# Designing a minibinder against an archaeal DUF5615 domain-containing protein

Target sequence: MKFIADENVPLKAIEKLREDMDIKSVIEIKKGMRDLEIVKISSEEKAVIITFDKDFGRLATVSKVKPFGVILLRIQPKSIEYIYKYIKWLIKMNINFNGKLIIARENNIREIKIK

Starting binder sequence: DLEGILERFIEASRKFFDEDGAELRRALFEYLRANPDPYPVILALERILIDAGLSDDDAFDFIYDVYSDWQDAQ

Computed backbone of the complex, before any changes:
Amino acid sequence: MKFIADENVPLKAIEKLREDMDIKSVIEIKKGMRDLEIVKISSEEKAVIITFDKDFGRLATVSKVKPFGVILLRIQPKSIEYIYKYIKWLIKMNINFNGKLIIARENNIREIKIK
Amino acid sequence: DLEGILERFIEASRKFFDEDGAELRRALFEYLRANPDPYPVILALERILIDAGLSDDDAFDFIYDVYSDWQDAQ
Repeated sequence: MKFIADENVPLKAIEKLREDMDIKSVIEIKKGMRDLEIVKISSEEKAVIITFDKDFGRLATVSKVKPFGVILLRIQPKSIEYIYKYIKWLIKMNINFNGKLIIARENNIREIKIK
Repeated sequence: DLEGILERFIEASRKFFDEDGAELRRALFEYLRANPDPYPVILALERILIDAGLSDDDAFDFIYDVYSDWQDAQ
């Protein structure tokens, strides 16, 4: 499973996650990448988007070009370690991310089909 | 029509805090039954809820929780 993280996910958390998953930051591809460009990469490469930005949740529901999947993090970004551990925990939950918006909170996870 | 739907949402939002959004939830379920795509109303409804006194986060969470619940019931 491939993942692509938005600019708002700390690069240092992504670096730690690479030991456990196939993940890139958009910063490593192109700085200043627009949201719709990220959606196109997600669709073409079958990569799940990871982001803190609620605008990706809205875009996932309305875009003509659908992302492969979106994880919207609705957690407090307490530290790089916390973010890393939360994402690692979430990935281990055996969720099918394909064609879904996952709204991920400390106390619940909601799934919305976007296809 | 969209104007009529938005008027229903505005009226229901006035009762939001008294009934924990129950009327608005019913109105959104009714809309989605006929129009499964939330796109035409989602930003307007967020605005309606913020104007009714919800935080941006609470408005987002209410709408997307209702939409998720509606999908699960299909």

Every structure and outcome described here is a computed prediction, and nothing was measured in a laboratory.

## Binder loops and the far end of helix 4

Trial 1 mutates the binder from G to L at position 21. The modelled interface deteriorates relative to the template, the best design so far, which at this point is the starting sequence. G21 lies in a loop and makes no stable contact with the target, yet with leucine there the model cannot settle on a binding arrangement. Glycine can adopt backbone angles that are difficult for other residues, so the loop may depend on that freedom. The mutation is dropped.

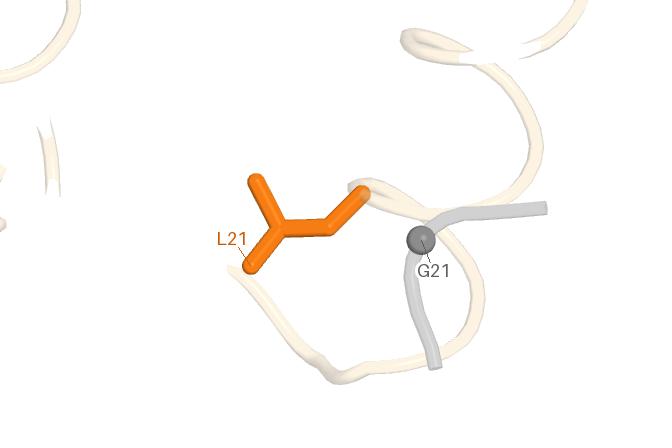
G to L at position 21, with no target residue near enough to show; in the close-ups, old side chains are gray, new ones orange and target residues blue. Only one of the repeated predictions is pictured each time, with dashes for its possible hydrogen bonds; some don't hold up in repeat predictions, and the text doesn't count them.

Trial 2 changes Q to F at position 71, and the predicted loss is large. In the template, Q71 of helix 4 rests against target I112 and K113 and forms a hydrogen bond to the K113 backbone. The variant has no reliable placement on the target. A phenyl ring cannot replace the amide's hydrogen bond, which suggests that this stretch of target strand needs a polar partner. Q71 stays.

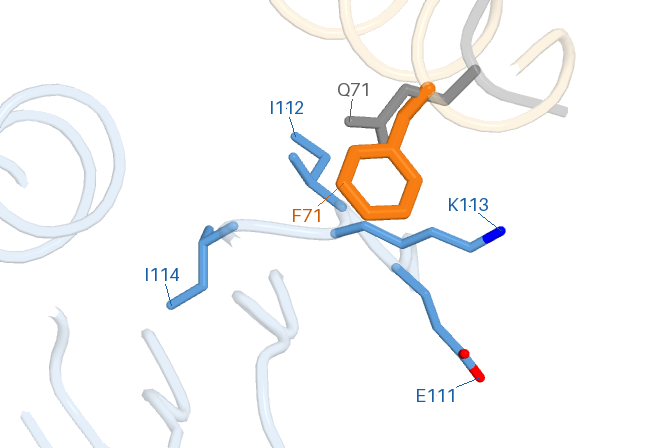
Q to F at position 71 near target E111, I112, K113 and I114, with the variant superimposed on the template's pose.

Trial 3 combines Y to P at position 39 with P to L at position 40. The modelled interaction gets stronger. Position 39, in the loop before helix 3, touches target V62 as either tyrosine or proline, while neither residue at position 40 makes a lasting contact in this comparison. The contacts therefore do not explain the gain. Moving the proline one place earlier may give helix 3 a better start, although the two effects cannot be separated. Both mutations enter the template.

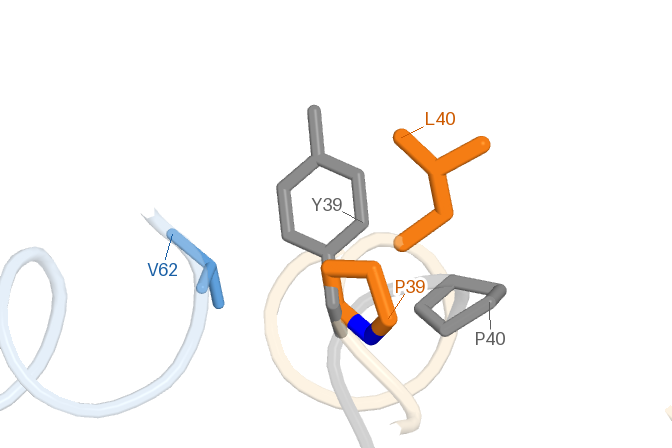
Y to P at position 39 and P to L at position 40, beside target V62.

## The main contact faces of helices 3 and 4

Trial 4 makes two mutations in helix 4, D to S at position 61 and Y to M at position 64. Together they are predicted to be harmful. Binder D61 forms salt bridges with R74 and R105 in the target's loops, whereas serine keeps only a hydrogen bond to R74. Binder Y64 covers target T61, L101, I103 and I112, but methionine reaches only the isoleucines.

Nearby, the binder's F60 gains contact with target R74 and its D65 with R110, while its Y67 leaves target T61 and its S68 leaves I112. The lost charge, the narrower hydrophobic coverage or both could account for the result. The template is unchanged.

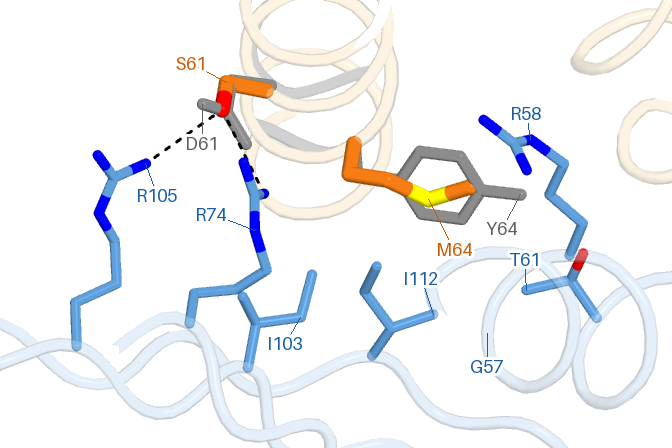
D to S at position 61 and Y to M at position 64, among target residues including T61, R74, I103, R105 and I112.

Trial 5 pairs E to V at position 46 with D to R at position 56. By the model, this variant is much less likely to bind. In the template, E46 of helix 3 lies against target R58 and forms a salt bridge with it, and D56 of helix 4 pairs with target K54 and R58. After the mutations, no dependable complex emerges. One acid has been removed and the other replaced by a positive charge facing a positive patch, so lost attraction and added repulsion are both plausible causes. Neither mutation is kept.

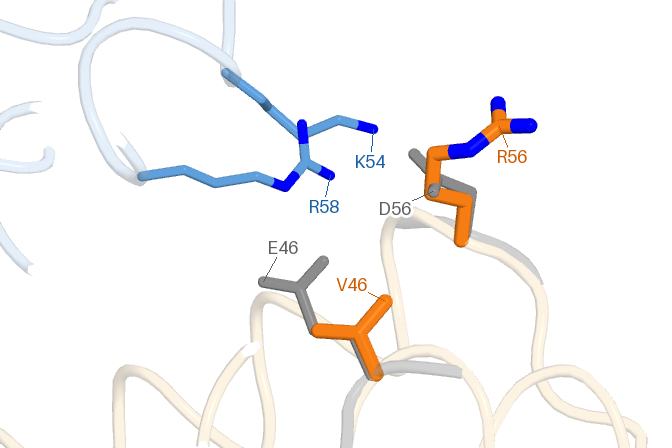
E to V at position 46 and D to R at position 56 near target K54 and R58, with the variant superimposed on the template's pose.

Trial 6 introduces F to W at position 60 and D to E at position 65, and the modelled interface deteriorates sharply. Binder F60 sits against target L72 and the long side chains of K54 and R58. Tryptophan keeps these neighbours and extends to target I103, but binder Y64 loses I103, as though the larger ring had crowded it out. Meanwhile, binder D65 forms salt bridges with target R105 and R110 and a backbone hydrogen bond with R110, and glutamate retains only the R110 salt bridge. Either mutation could contribute to the loss, and both are discarded.

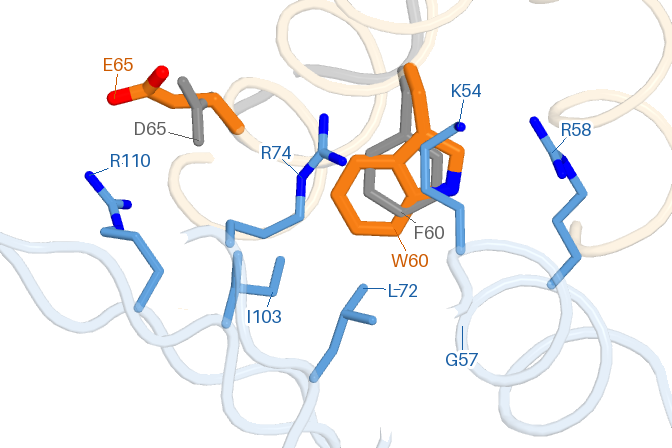
F to W at position 60 and D to E at position 65, with target residues including K54, R58, L72, I103 and R110.

Trial 7 changes L to F at position 32 and S to A at position 68. The result is a predicted gain. Position 32, in helix 2, stays out of contact with the target. Binder S68 touches target I112 and forms hydrogen bonds with R110 and the E111 backbone; alanine gives up those bonds and nestles against R110 and I112. Binder D72 gains a salt bridge with R110, while D65 loses its backbone hydrogen bond to that arginine and Y67 loses contact with target T61.

Alanine favors helices and may suit this snug position, and phenylalanine may improve packing within the binder, but neither can be credited alone. Both are carried forward. The comparison shows that a design can give up hydrogen bonds and still improve in the model.

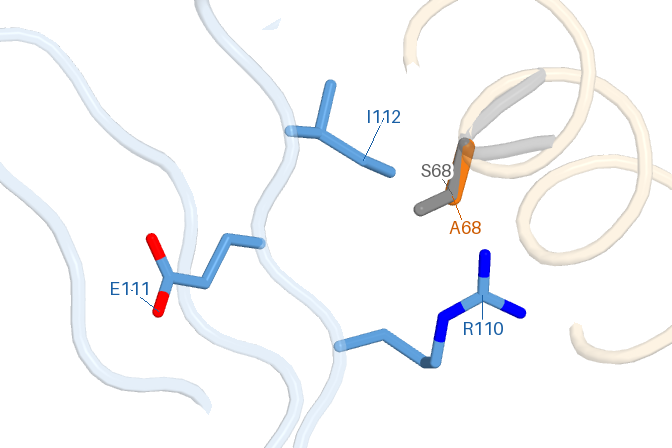
S to A at position 68, facing target R110, E111 and I112.

## Helices 1 and 3

Trial 8 changes E to A at position 11, which is predicted to be helpful. Neither residue at this helix 1 position engages the target, though binder Y67 regains its contact with target T61. The effect is presumably indirect, perhaps through a steadier helix or a small shift in how the binder sits. A11 joins the template.

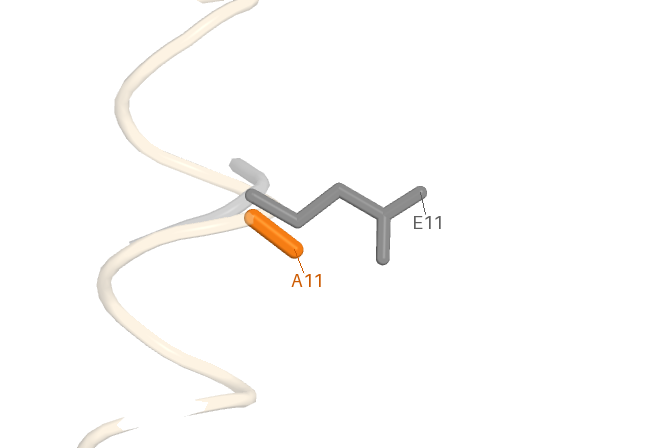
E to A at position 11, with no target residue close enough to draw.

Trial 9 mutates A to E at position 44 and I to V at position 48. The modelled interaction gets weaker. Both positions belong to helix 3, and neither holds a contact with the target before or after, so the contacts offer no explanation. An added charge or a smaller hydrophobic side chain could disturb the binder's own packing. The pair is set aside.

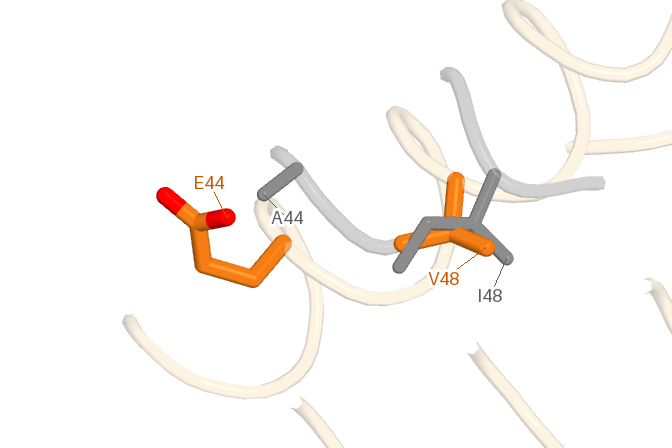
A to E at position 44 and I to V at position 48, with no target residue in range.

Trial 10 tests E to L at position 46, and a large predicted loss follows. Leucine still lies against target R58 but cannot form glutamate's salt bridge. Binder Y64 gains a hydrogen bond to target T61, while Y67 loses T61. Binder L40, which touches target V62 in the current template, loses that contact too.

Because this mutation stands alone, it is good evidence that nonpolar contact with R58 does not substitute for charge pairing. That reading also fits the valine of trial 5. The template keeps E46.

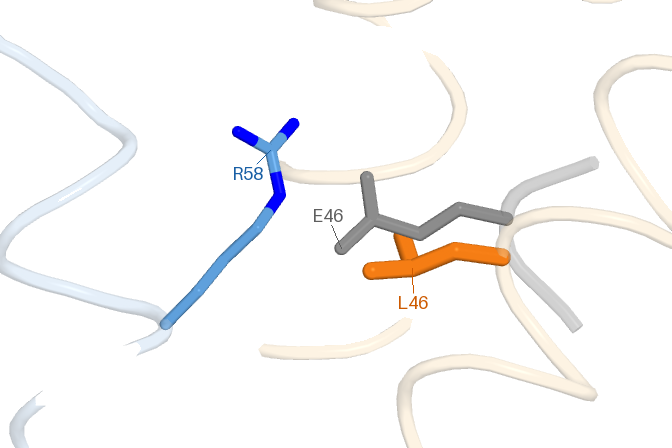
E to L at position 46, next to target R58.

## Helix 2 and the acidic face of helix 4

Trial 11 combines A to P at position 22 with E to D at position 30. The pair is predicted to be very harmful. These helix 2 positions do not engage the target in either form, but the interface shifts: binder P39 picks up target T61, while L40 loses target V62 and Y67 loses T61. Proline restricts the backbone, and aspartate is less favorable in a helix than glutamate, so a change in the supporting fold is a reasonable guess. Neither mutation is retained.

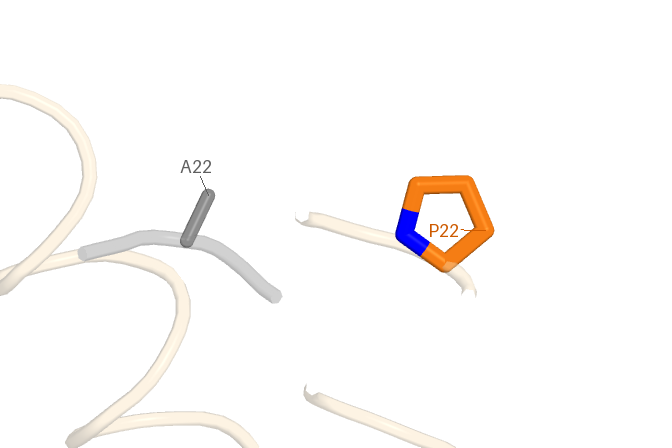
A to P at position 22, with the old binder superimposed on the new pose and no target residue nearby.

Trial 12 makes the mutation D to E at position 65 by itself. The model finds the variant less likely to bind. Aspartate forms salt bridges with both R105 and R110 of the target, whereas glutamate lies along R110 and pairs only with it. Binder Y67 also loses target T61.

The R105 bridge disappears just as it did in trial 6, suggesting that the extra methylene group misplaces an otherwise suitable charge. The larger loss in that trial hints at a further cost from tryptophan, although the templates differ. D65 remains.

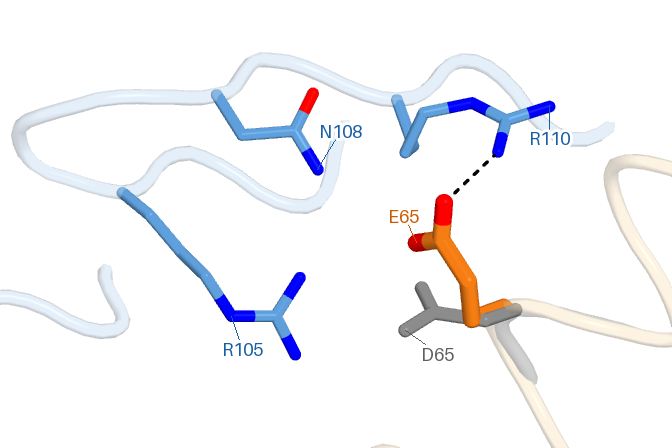
D to E at position 65, with target R105, N108 and R110.

## The scaffold behind the interface

Trial 13 changes K to G at position 15 and V to G at position 41, and the modelled interface deteriorates. Neither position, in helices 1 and 3 respectively, has a persistent target contact before or after. Even so, binder L40 comes away from target V62 and Y67 from target T61. Glycine tends to destabilize helices, which may loosen the support for these contacts. The template stays as it is.

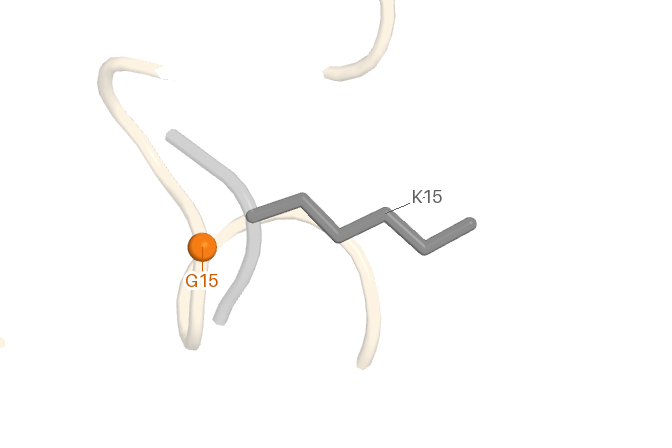
K to G at position 15, with no target residue within reach.

Trial 14 pairs A to S at position 22 with V to G at position 41. This gives a predicted loss. Both sites remain clear of the target, and the contacts do not account for the result. Glycine at position 41 is shared with trial 13, making it a suspect, but it is not tested alone. Both mutations are dropped.

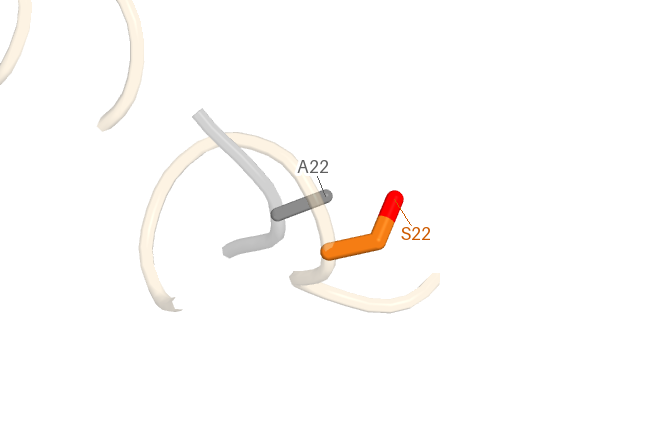
A to S at position 22, with no target residue close enough to show.

In trial 15, the only mutation is I to V at position 48. It is predicted to be harmful. Neither side chain engages the target, but binder L40, on the same helix, loses target V62. Removing a methylene group may loosen the packing that holds helix 3 in place. This mutation could thus explain the loss in trial 9, leaving the effect of glutamate at position 44 unresolved. I48 is kept.

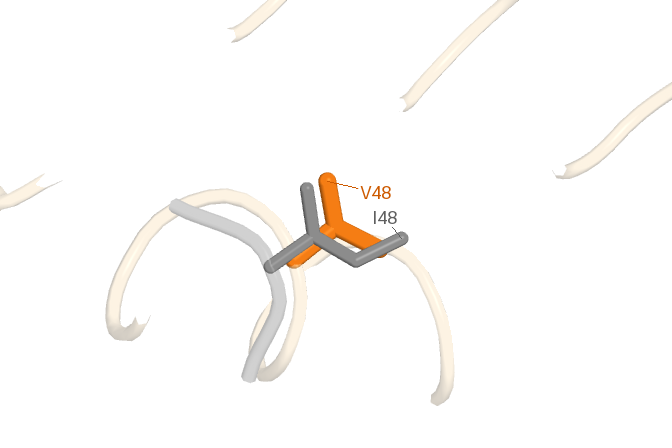
I to V at position 48, with no target residue nearby.

Trial 16 combines G to L at position 21 with R to Q at position 47, and the modelled interaction weakens. Neither the loop position nor the helix 3 position forms a stable target contact, and binder Y67 loses target T61. The result agrees with trial 1 and a preference for glycine in the loop, although glutamine may also contribute. Neither mutation is adopted.

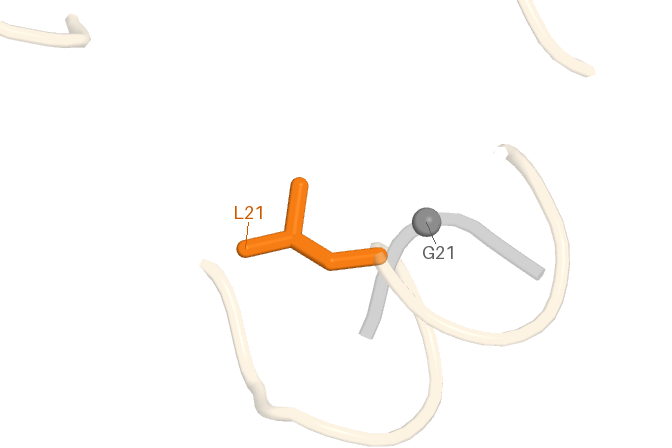
G to L at position 21, with no target residue in range.

## The complete interface

The best design is the template established in trial 8. It carries E to A at position 11, L to F at position 32, Y to P at position 39, P to L at position 40 and S to A at position 68. Its modelled interface is much better than that of the starting design and is predicted with confidence.

Final binder sequence: DLEGILERFIAASRKFFDEDGAELRRALFEYFRANPDPPLVILALERILIDAGLSDDDAFDFIYDVYADWQDAQ

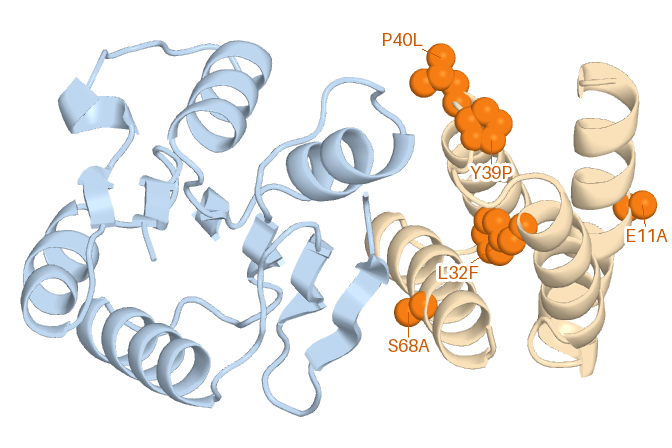
The whole final complex, with the target in pale blue, the binder in pale orange and the side chains that differ from the start as orange spheres.

## What this target wants from a binder

The predictions favor a helical face with a hydrophobic centre bordered by acids. In binder helix 4, F60 lies against target K54, R58 and L72, Y64 covers T61, L101, I103 and I112, and Y67 meets T61 and I112. A small A68 fits against target R110 and I112, and the amide of Q71 forms a hydrogen bond with the K113 backbone. From helix 3, L40 and L43 add nonpolar contact with target V62 and R58, respectively.

The binder's acids match the target's basic residues. E46 pairs with target R58, D56 with K54 and R58, D57 with K54 and R74, D61 with R74 and R105, D65 with R105 and R110, and both D69 and D72 with R110. The clearest evidence, from single mutations, favors a negative charge at position 46, the short aspartate at position 65 and glutamine over an aromatic ring at position 71.

Paired mutations argue more tentatively against a positive charge at position 56, a bulkier ring at position 60, a neutral residue at position 61 and the loss of the ring at position 64. Away from the target, the predictions favor A11, G21 and I48, and they caution against introducing glycine into helices 1 and 3 or proline at position 22.